# A nanobody interface on a Paenibacillus DUF551 protein

A tryptophan on a β-strand, flanked by valine and isoleucine, marked the centre of the site studied on the DUF551 domain-containing protein from Paenibacillus.

Target sequence: MIEWVEYDRNSRAIESHVNHLITDGRNVWIAQHAKYKYRDGYGWHEDREPLSLPVTHWAKINLPEEEI

Starting nanobody (VHH): EVQLVESGGGLVQPGGSLRLSCAASGFDINGKYQIGWVRRAPGKGEELVAYIIPIFRLTWYADSVKGRFTISADISKNTAYLQMNSLRVEDTAVYYCARRDLSPSSSRNPDYWGQGTLVTVSS

Here is the predicted structure of the unmutated complex.
């Protein structure tokens, strides 16, 4: 079950550099939250490349394959 | 080779029901993929109707079909289904099954499409 959390870029609940589900309310992607290299603040990245997505919610990934 | 094969289209009266199937081969639908339907009507653009991400048990519906359509997947058959209830004339379209990778950079558009199945809703 996916537990969506409203995105707050200052939240300490978002573990840095860990894959999360993100959504803009329509589409879903896999991305990592991290500090921007060339600007202030935190945001979503794919493999250290910043994304320009209007992310509204995020969720932890708790898939069964993580138990292997 | 990745393939998606749609079936279940046809002619139905308004208020009727149809169930579309999308049989996948060449990949596991329980991977990190979105499987969904896009519909195209003559003289209209494409509309993303619904999708499922089976591995996360996650579904999405366009507002135009919420409460009427249900998407599901049977992992053992590697197949996704679209149950379409309370059909309206406006639902008339060719329905294409499509796969999308969940990567933001590589999966902004579907990478594989089926050939489509025609749904006609007419009295």
């Amino acid at each position: 079950m996916i537990e969506w959390v409203e995105y707050d870029r200052n939240s300490r609940a978002i573990e840095s550099h860990v894959n999360h589900l993100i959504t803009d309310g329509r589409n879903v992607w896999i991305a990592q939250h991290a500090k921007y290299k060339y600007r202030d603040g935190y945001g979503w990245h794919e493999d250290r490349e910043p994304l320009s997505l209007p992310v509204t919610h995020w969720a932890k990934i708790n898939l069964p394959e993580e138990e292997i | 080779e990745v393939q998606l094969v749609e079936s279940g289209g046809g002619l139905v009266q308004p208020g009727g029901s149809l169930r579309l199937s999308c049989a996948a081969s060449g990949f596991d639908i329980n991977g990190k993929y979105q499987i969904g339907w896009v519909r195209r009507a003559p003289g209209k653009g494409e509309e993303l109707v619904a999708y499922i991400i089976p591995i996360f048990r996650l579904t999405w519906y366009a507002d135009s079909v919420k409460g009427r359509f249900t998407i599901s997947a049977d992992i053992s058959k590697n197949t996704a289904y679209l149950q379409m209830n309370s059909l309206r004339v406006e639902d008339t379209a060719v329905y294409y099954c499509a796969r999308r990778d969940l990567s933001p950079s590589s999966s902004r558009n579907p990478d594989y499409w089926g050939q489509g199945t025609l749904v006609t809703v007419s009295s």

Residues were numbered sequentially along each chain, without an antibody numbering scheme. All structures and outcomes reflected a computed view of the interface, and none was measured in a laboratory.

In the starting model, the nanobody's CDR3 lay along that tryptophan, W29, and hydrogen-bonded to target E46. CDR2 met a hydrophobic patch formed by target I2, L21, I30, I61 and L63. Each variant was made from, and compared with, the best design at that point, called the parent sequence.

## The central strand and the hydrophobic patch

R100M/L102F/S103H was predicted to impair binding. In the parent, R100 and L102 hydrogen-bonded to the target backbone at V28 and I30, respectively, and S103 to target E46. Methionine cannot replace arginine as a hydrogen-bond donor, but the variant could not be placed reliably, and no single replacement could be blamed.

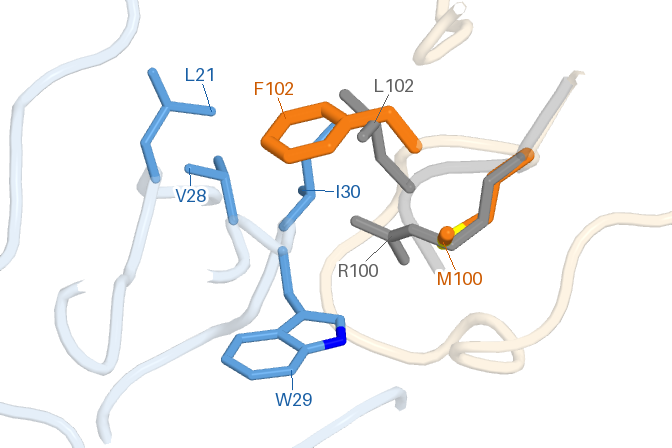
L102F and R100M on the parent's pose near target V28, W29 and I30, with old side chains gray, new ones orange and target residues blue. Dashes in these pictures mark polar contacts in a single prediction; the text goes by what most predictions agree on, which may be fewer bonds.

F56Y alone impaired predicted binding. The binder's phenylalanine had contacted the whole hydrophobic patch, whereas the variant had no dependable docking position. Tyrosine adds only a hydroxyl, suggesting that the patch lacked room or a polar partner for it.

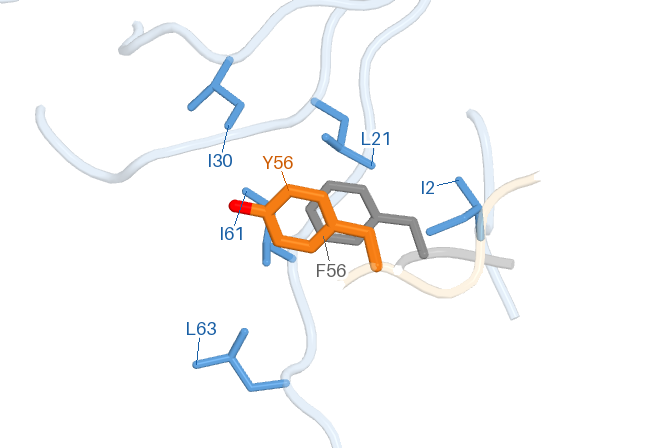
F56Y among target I2, L21, I30, I61 and L63.

Binding was also predicted to suffer with K32Y/I55G/F56Y. Binder K32 had rested against target I30, and I55 against target L63. The new contacts were uncertain, and the already unfavorable F56Y could have accounted for the loss.

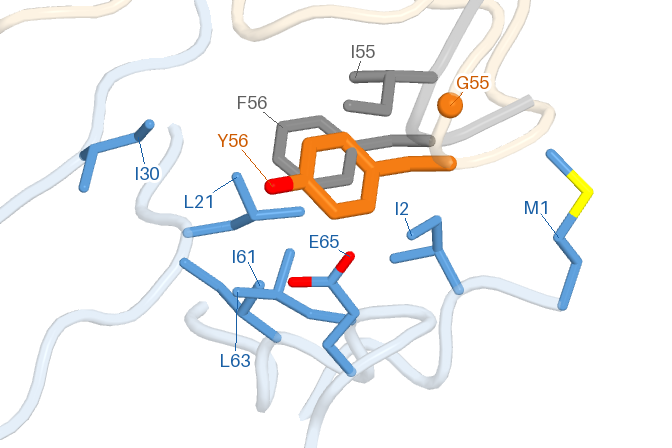
F56Y and I55G near target I2, L21, I61 and L63.

K32I/F56L/P104M likewise impaired modelled binding. It altered the binder's contacts with the patch and removed a proline nestled among target W29, I30, E46 and L51. No clear arrangement emerged, so hydrophobic character alone seemed insufficient across these positions.

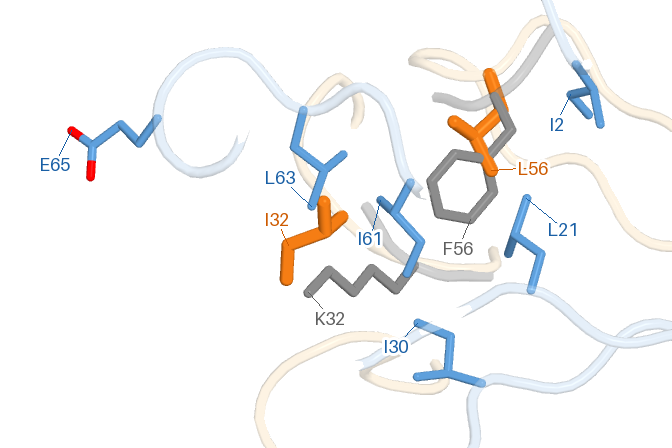
F56L and K32I near target L21, I30, I61 and L63.

S103R left predicted binding essentially unchanged and was not retained. The serine's hydrogen bond to target E46 gave way to a glancing arginine contact with target I30, while binder S105 settled against E46, perhaps offsetting the loss.

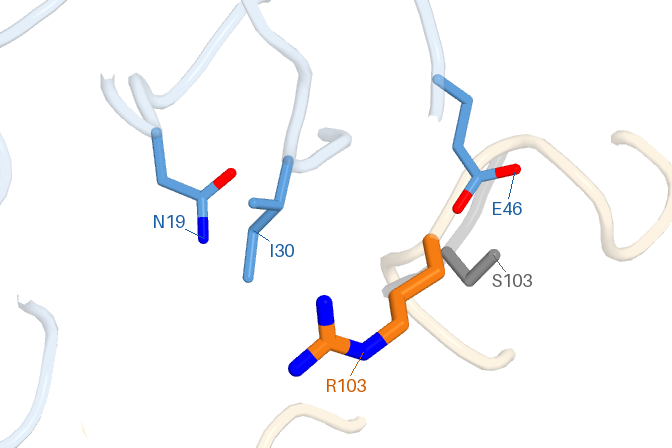
S103R beside target N19, I30 and E46.

F56W was predicted to impair binding severely. The phenylalanine's fit among the target's aliphatic side chains had no reliable counterpart in the variant, possibly because the larger indole did not match the shape of the patch.

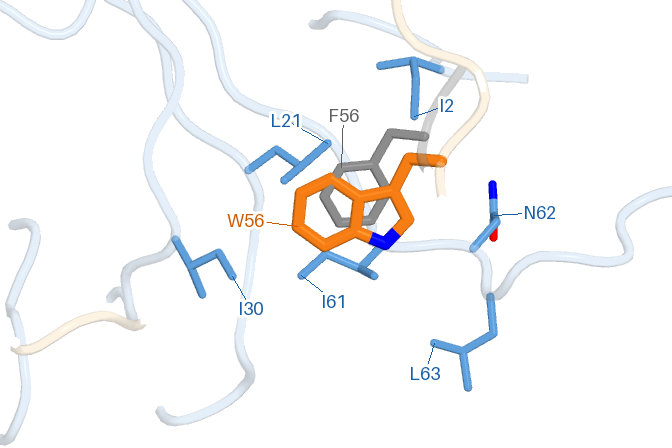
F56W among target I2, L21, I30, I61 and L63.

## CDR3 and the surface around target E46

R100W/D101T/S103R improved predicted binding and became the parent sequence. R103 now formed salt bridges with target E46 and D47, and binder S107 gained a hydrogen bond to target W29. Position 100 lost its bond to target V28, P104 lost contact with target I30, and position 101 had no stable partner before or after. Arginine suited the acidic pair, but since S103R alone had been neutral, the accompanying replacements may have helped to reposition the loop.

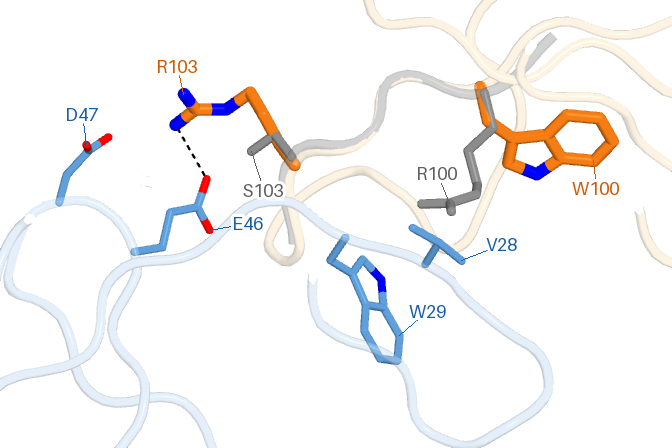
S103R and R100W with target V28, W29, E46 and D47.

From this parent, P104L/S105K/S107L greatly impaired modelled binding. P104 had fitted against target W29, E46, L51 and L53, while the serines hydrogen-bonded to E46 and W29. Losing both hydroxyls and the rigid proline plausibly disrupted the loop, although the variant's placement was unresolved.

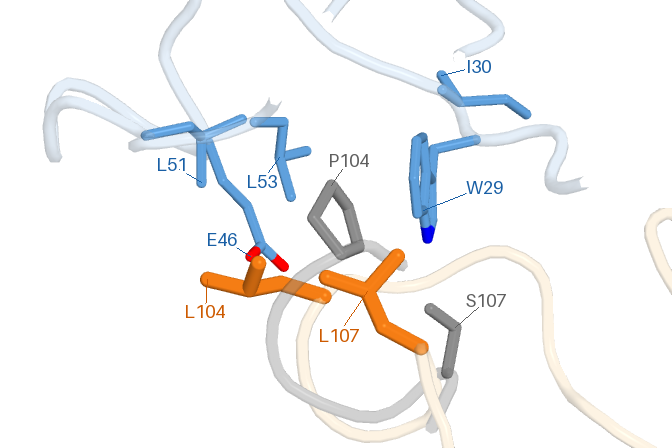
P104L and S107L on the parent's pose near target W29, E46, L51 and L53.

## The patch and its neighboring contacts

A large impairment was predicted for F56W/P104F/S107I. It repeated the unfavorable tryptophan at the patch, put a bulky ring in the proline's place and removed the hydroxyl bonded to target W29. Without a trustworthy complex, these effects could not be separated.

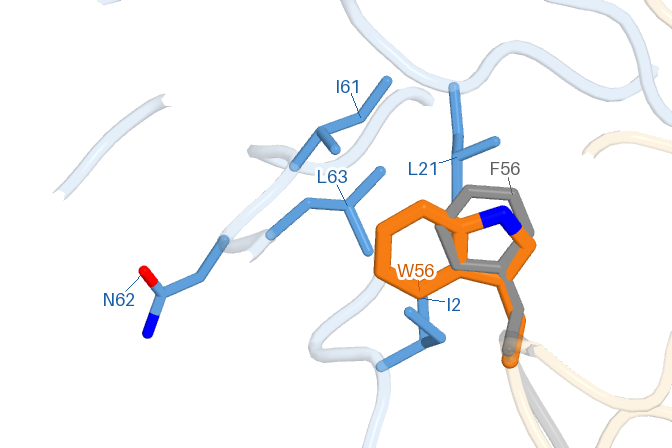
F56W on the parent's pose near target I2, L21, I61 and L63.

K32D/F56Y/P104A was expected to impair binding sharply. Besides repeating F56Y, it put a short acidic side chain where lysine had lain on target I30, and it freed the backbone that proline had constrained beside target W29. The resulting contacts were undefined.

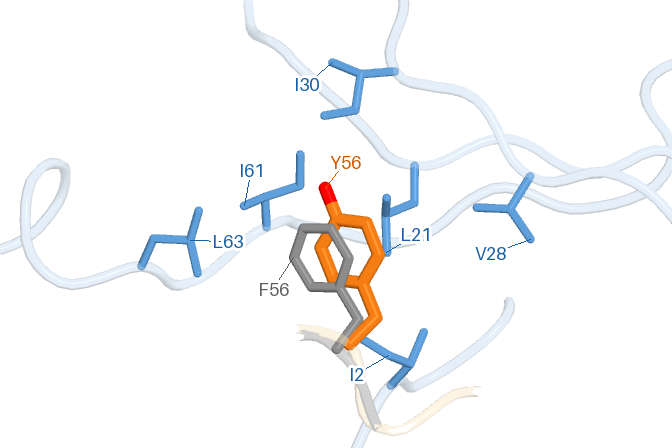
F56Y on the parent's pose near target I2, L21, I30 and I61.

With F56I/L58Y/P104M, predicted binding was again badly impaired. Binder L58 had extended the hydrophobic contact of F56 onto target I2, W4 and V28. The replacements reshaped both this surface and the proline's, which may explain why no convincing fit was found.

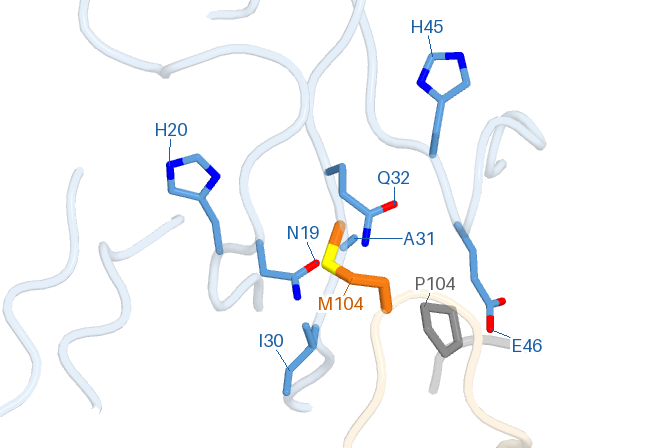
P104M on the parent's pose near target I30, A31, H45 and E46.

K32Y/Q34A/F56Y strongly impaired computed binding and left the docking uncertain. K32 and F56 had contacted target I30 and the surrounding patch, whereas Q34 had no persistent target partner. The shared F56Y probably contributed, but the other replacements could not be presumed harmless.

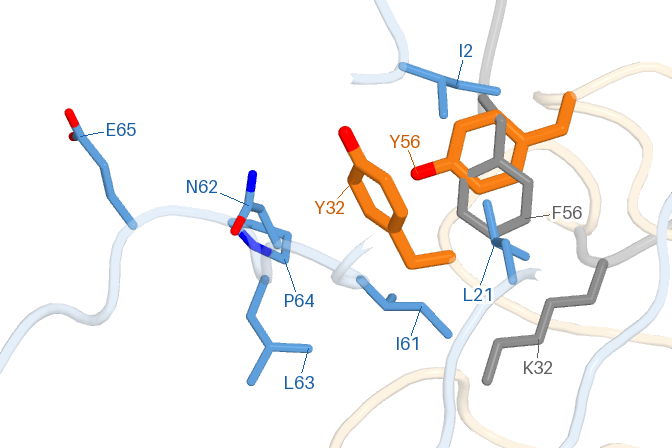
F56Y and K32Y near target I2, L21, I61 and L63.

## Target W29 and the preceding loop

S107G was predicted to improve binding and was carried forward. Position 107 still hydrogen-bonded to target W29, now through its backbone. Binder R108 gained a salt bridge with target D24, despite approaching the like charge of target R26. P104 regained target I30 but lost L53, and R103 lost its bridge to target D47. Glycine's small size and flexibility probably let the loop settle differently.

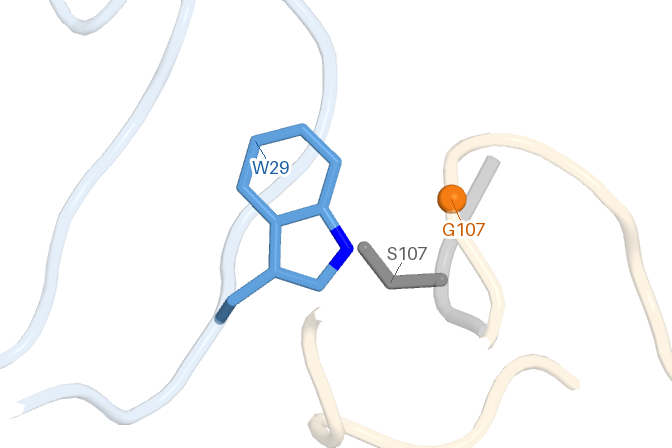
S107G beside target W29, with the old binder laid onto the new pose.

Q34T/R57M/L102S heavily impaired predicted binding. L102 had covered target W29 and I30 while pairing with the I30 backbone, Q34 had grazed target N27 and V28, and R57 had no lasting contact. Serine could in principle keep the backbone bond but offers little nonpolar surface, one possible reason for the poorly defined complex.

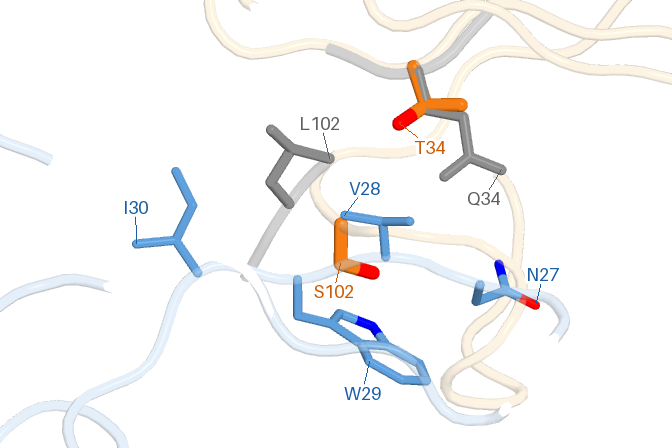
L102S and Q34T on the parent's pose along target N27, V28, W29 and I30.

Y51V/R57K/G107N was also predicted to impair binding greatly. Y51 had leaned on target R26 and hydrogen-bonded to its backbone, a bond that valine's side chain cannot make. Asparagine may also have undone glycine's advantage beside target W29, though the variant's geometry was too uncertain to tell.

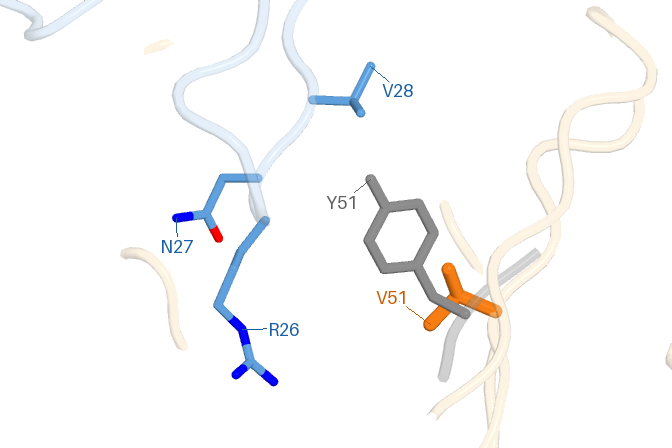
Y51V beside target R26, N27 and V28.

## The target's C-terminal segment

D28T/I55W/S106A improved modelled binding and supplied the next parent sequence. Isoleucine's contact with target L63 was exchanged for a faint tryptophan contact with target E66 and I68. Binder positions 28 and 106 had no consistent target partners in either design, so the contacts did not explain the gain.

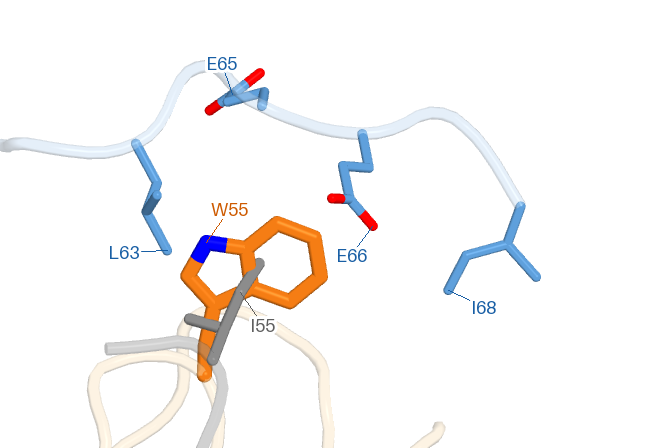
I55W near target L63, E65, E66 and I68.

## The surface at target N27 and V28

For I53Y/W100Y/T101L, the prediction was severely impaired binding. I53 had sat against target V28, while W100 and T101 only brushed target N27 and V28, respectively. Tyrosine at 53 may have crowded the strand, but no reliable structure confirmed this.

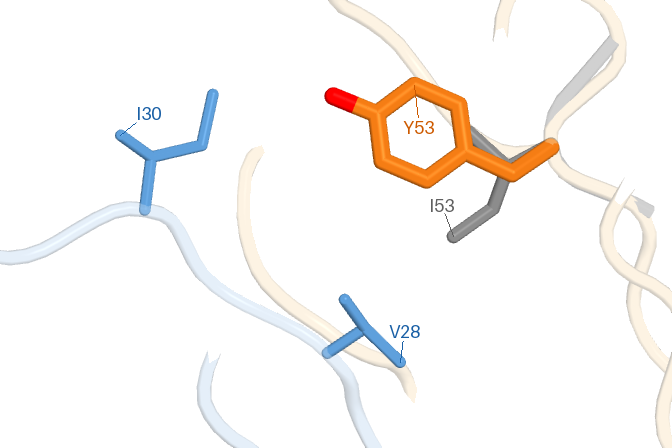
I53Y on the parent's pose near target V28 and I30.

I53V/L58Y/G107Y impaired predicted binding by a wide margin. It shortened the side chain on target V28, enlarged the one on target I2 and W4, and replaced the glycine bonded to target W29 with a bulky aromatic residue. Any of these might have left the nanobody without a settled position.

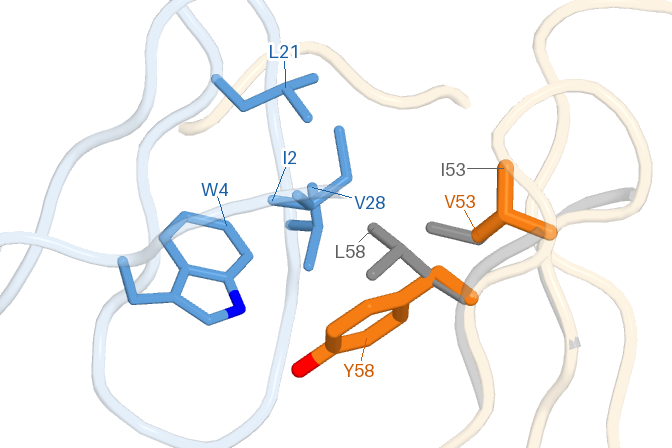
L58Y and I53V on the parent's pose near target I2, W4, L21 and V28.

Q34S alone was predicted to impair binding profoundly. The glutamine had only skimmed target N27 and V28, yet the variant could not be docked with confidence. Such slight contacts did not explain the loss, and Q34 may instead have supported the binder's own loops. That reading would also fit the earlier variants containing Q34A and Q34T.

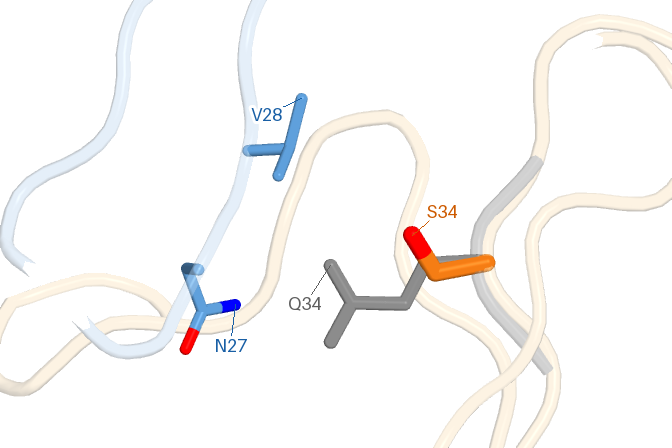
Q34S on the parent's pose beside target N27 and V28.

## The assembled interface

The best design carried D28T/I55W/R100W/D101T/S103R/S106A/S107G. It was predicted to bind far better than the starting nanobody, although its interface was modelled with only moderate confidence.

Final sequence: EVQLVESGGGLVQPGGSLRLSCAASGFTINGKYQIGWVRRAPGKGEELVAYIIPWFRLTWYADSVKGRFTISADISKNTAYLQMNSLRVEDTAVYYCARWTLRPSAGRNPDYWGQGTLVTVSS

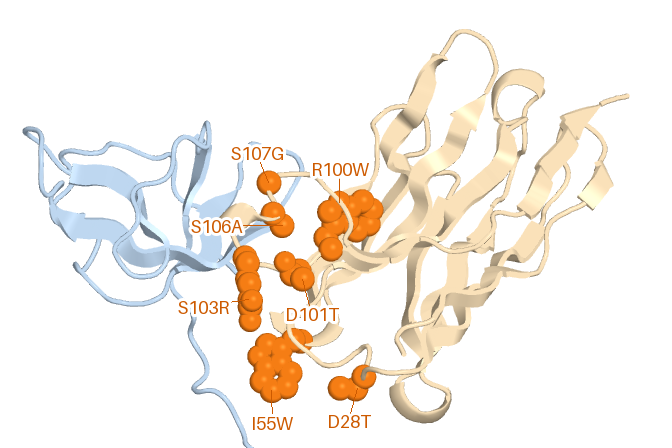
The final complex, with the target pale blue, the binder pale orange and side chains that differ from the start as orange spheres.

The predictions favored a closely fitted hydrophobic CDR2, with F56 on target I2, L21, I30 and I61, and aliphatic residues at 53 and 58 on target V28, I2 and W4. Binder L48, Y51 and W60 lay against target R26, and the two aromatics hydrogen-bonded to the target backbone at R26 and G25.

In CDR3, the favored arrangement had L102 pairing with and covering the target strand, P104 against target W29 and L51, and the S105 hydroxyl bonded to target E46. Glycine at 107, the only replacement to improve predicted binding on its own, came with a salt bridge from R108 to target D24. Arginine at 103 accompanied a gain only alongside R100W/D101T.

The clearest replacements to avoid were tyrosine or tryptophan at 56 and serine at 34, where glutamine mattered despite its slight contact. The predictions also disfavored every variant that altered binder K32, Y51, I53, L58, L102, P104 or S105, although those positions were changed only in combination with others.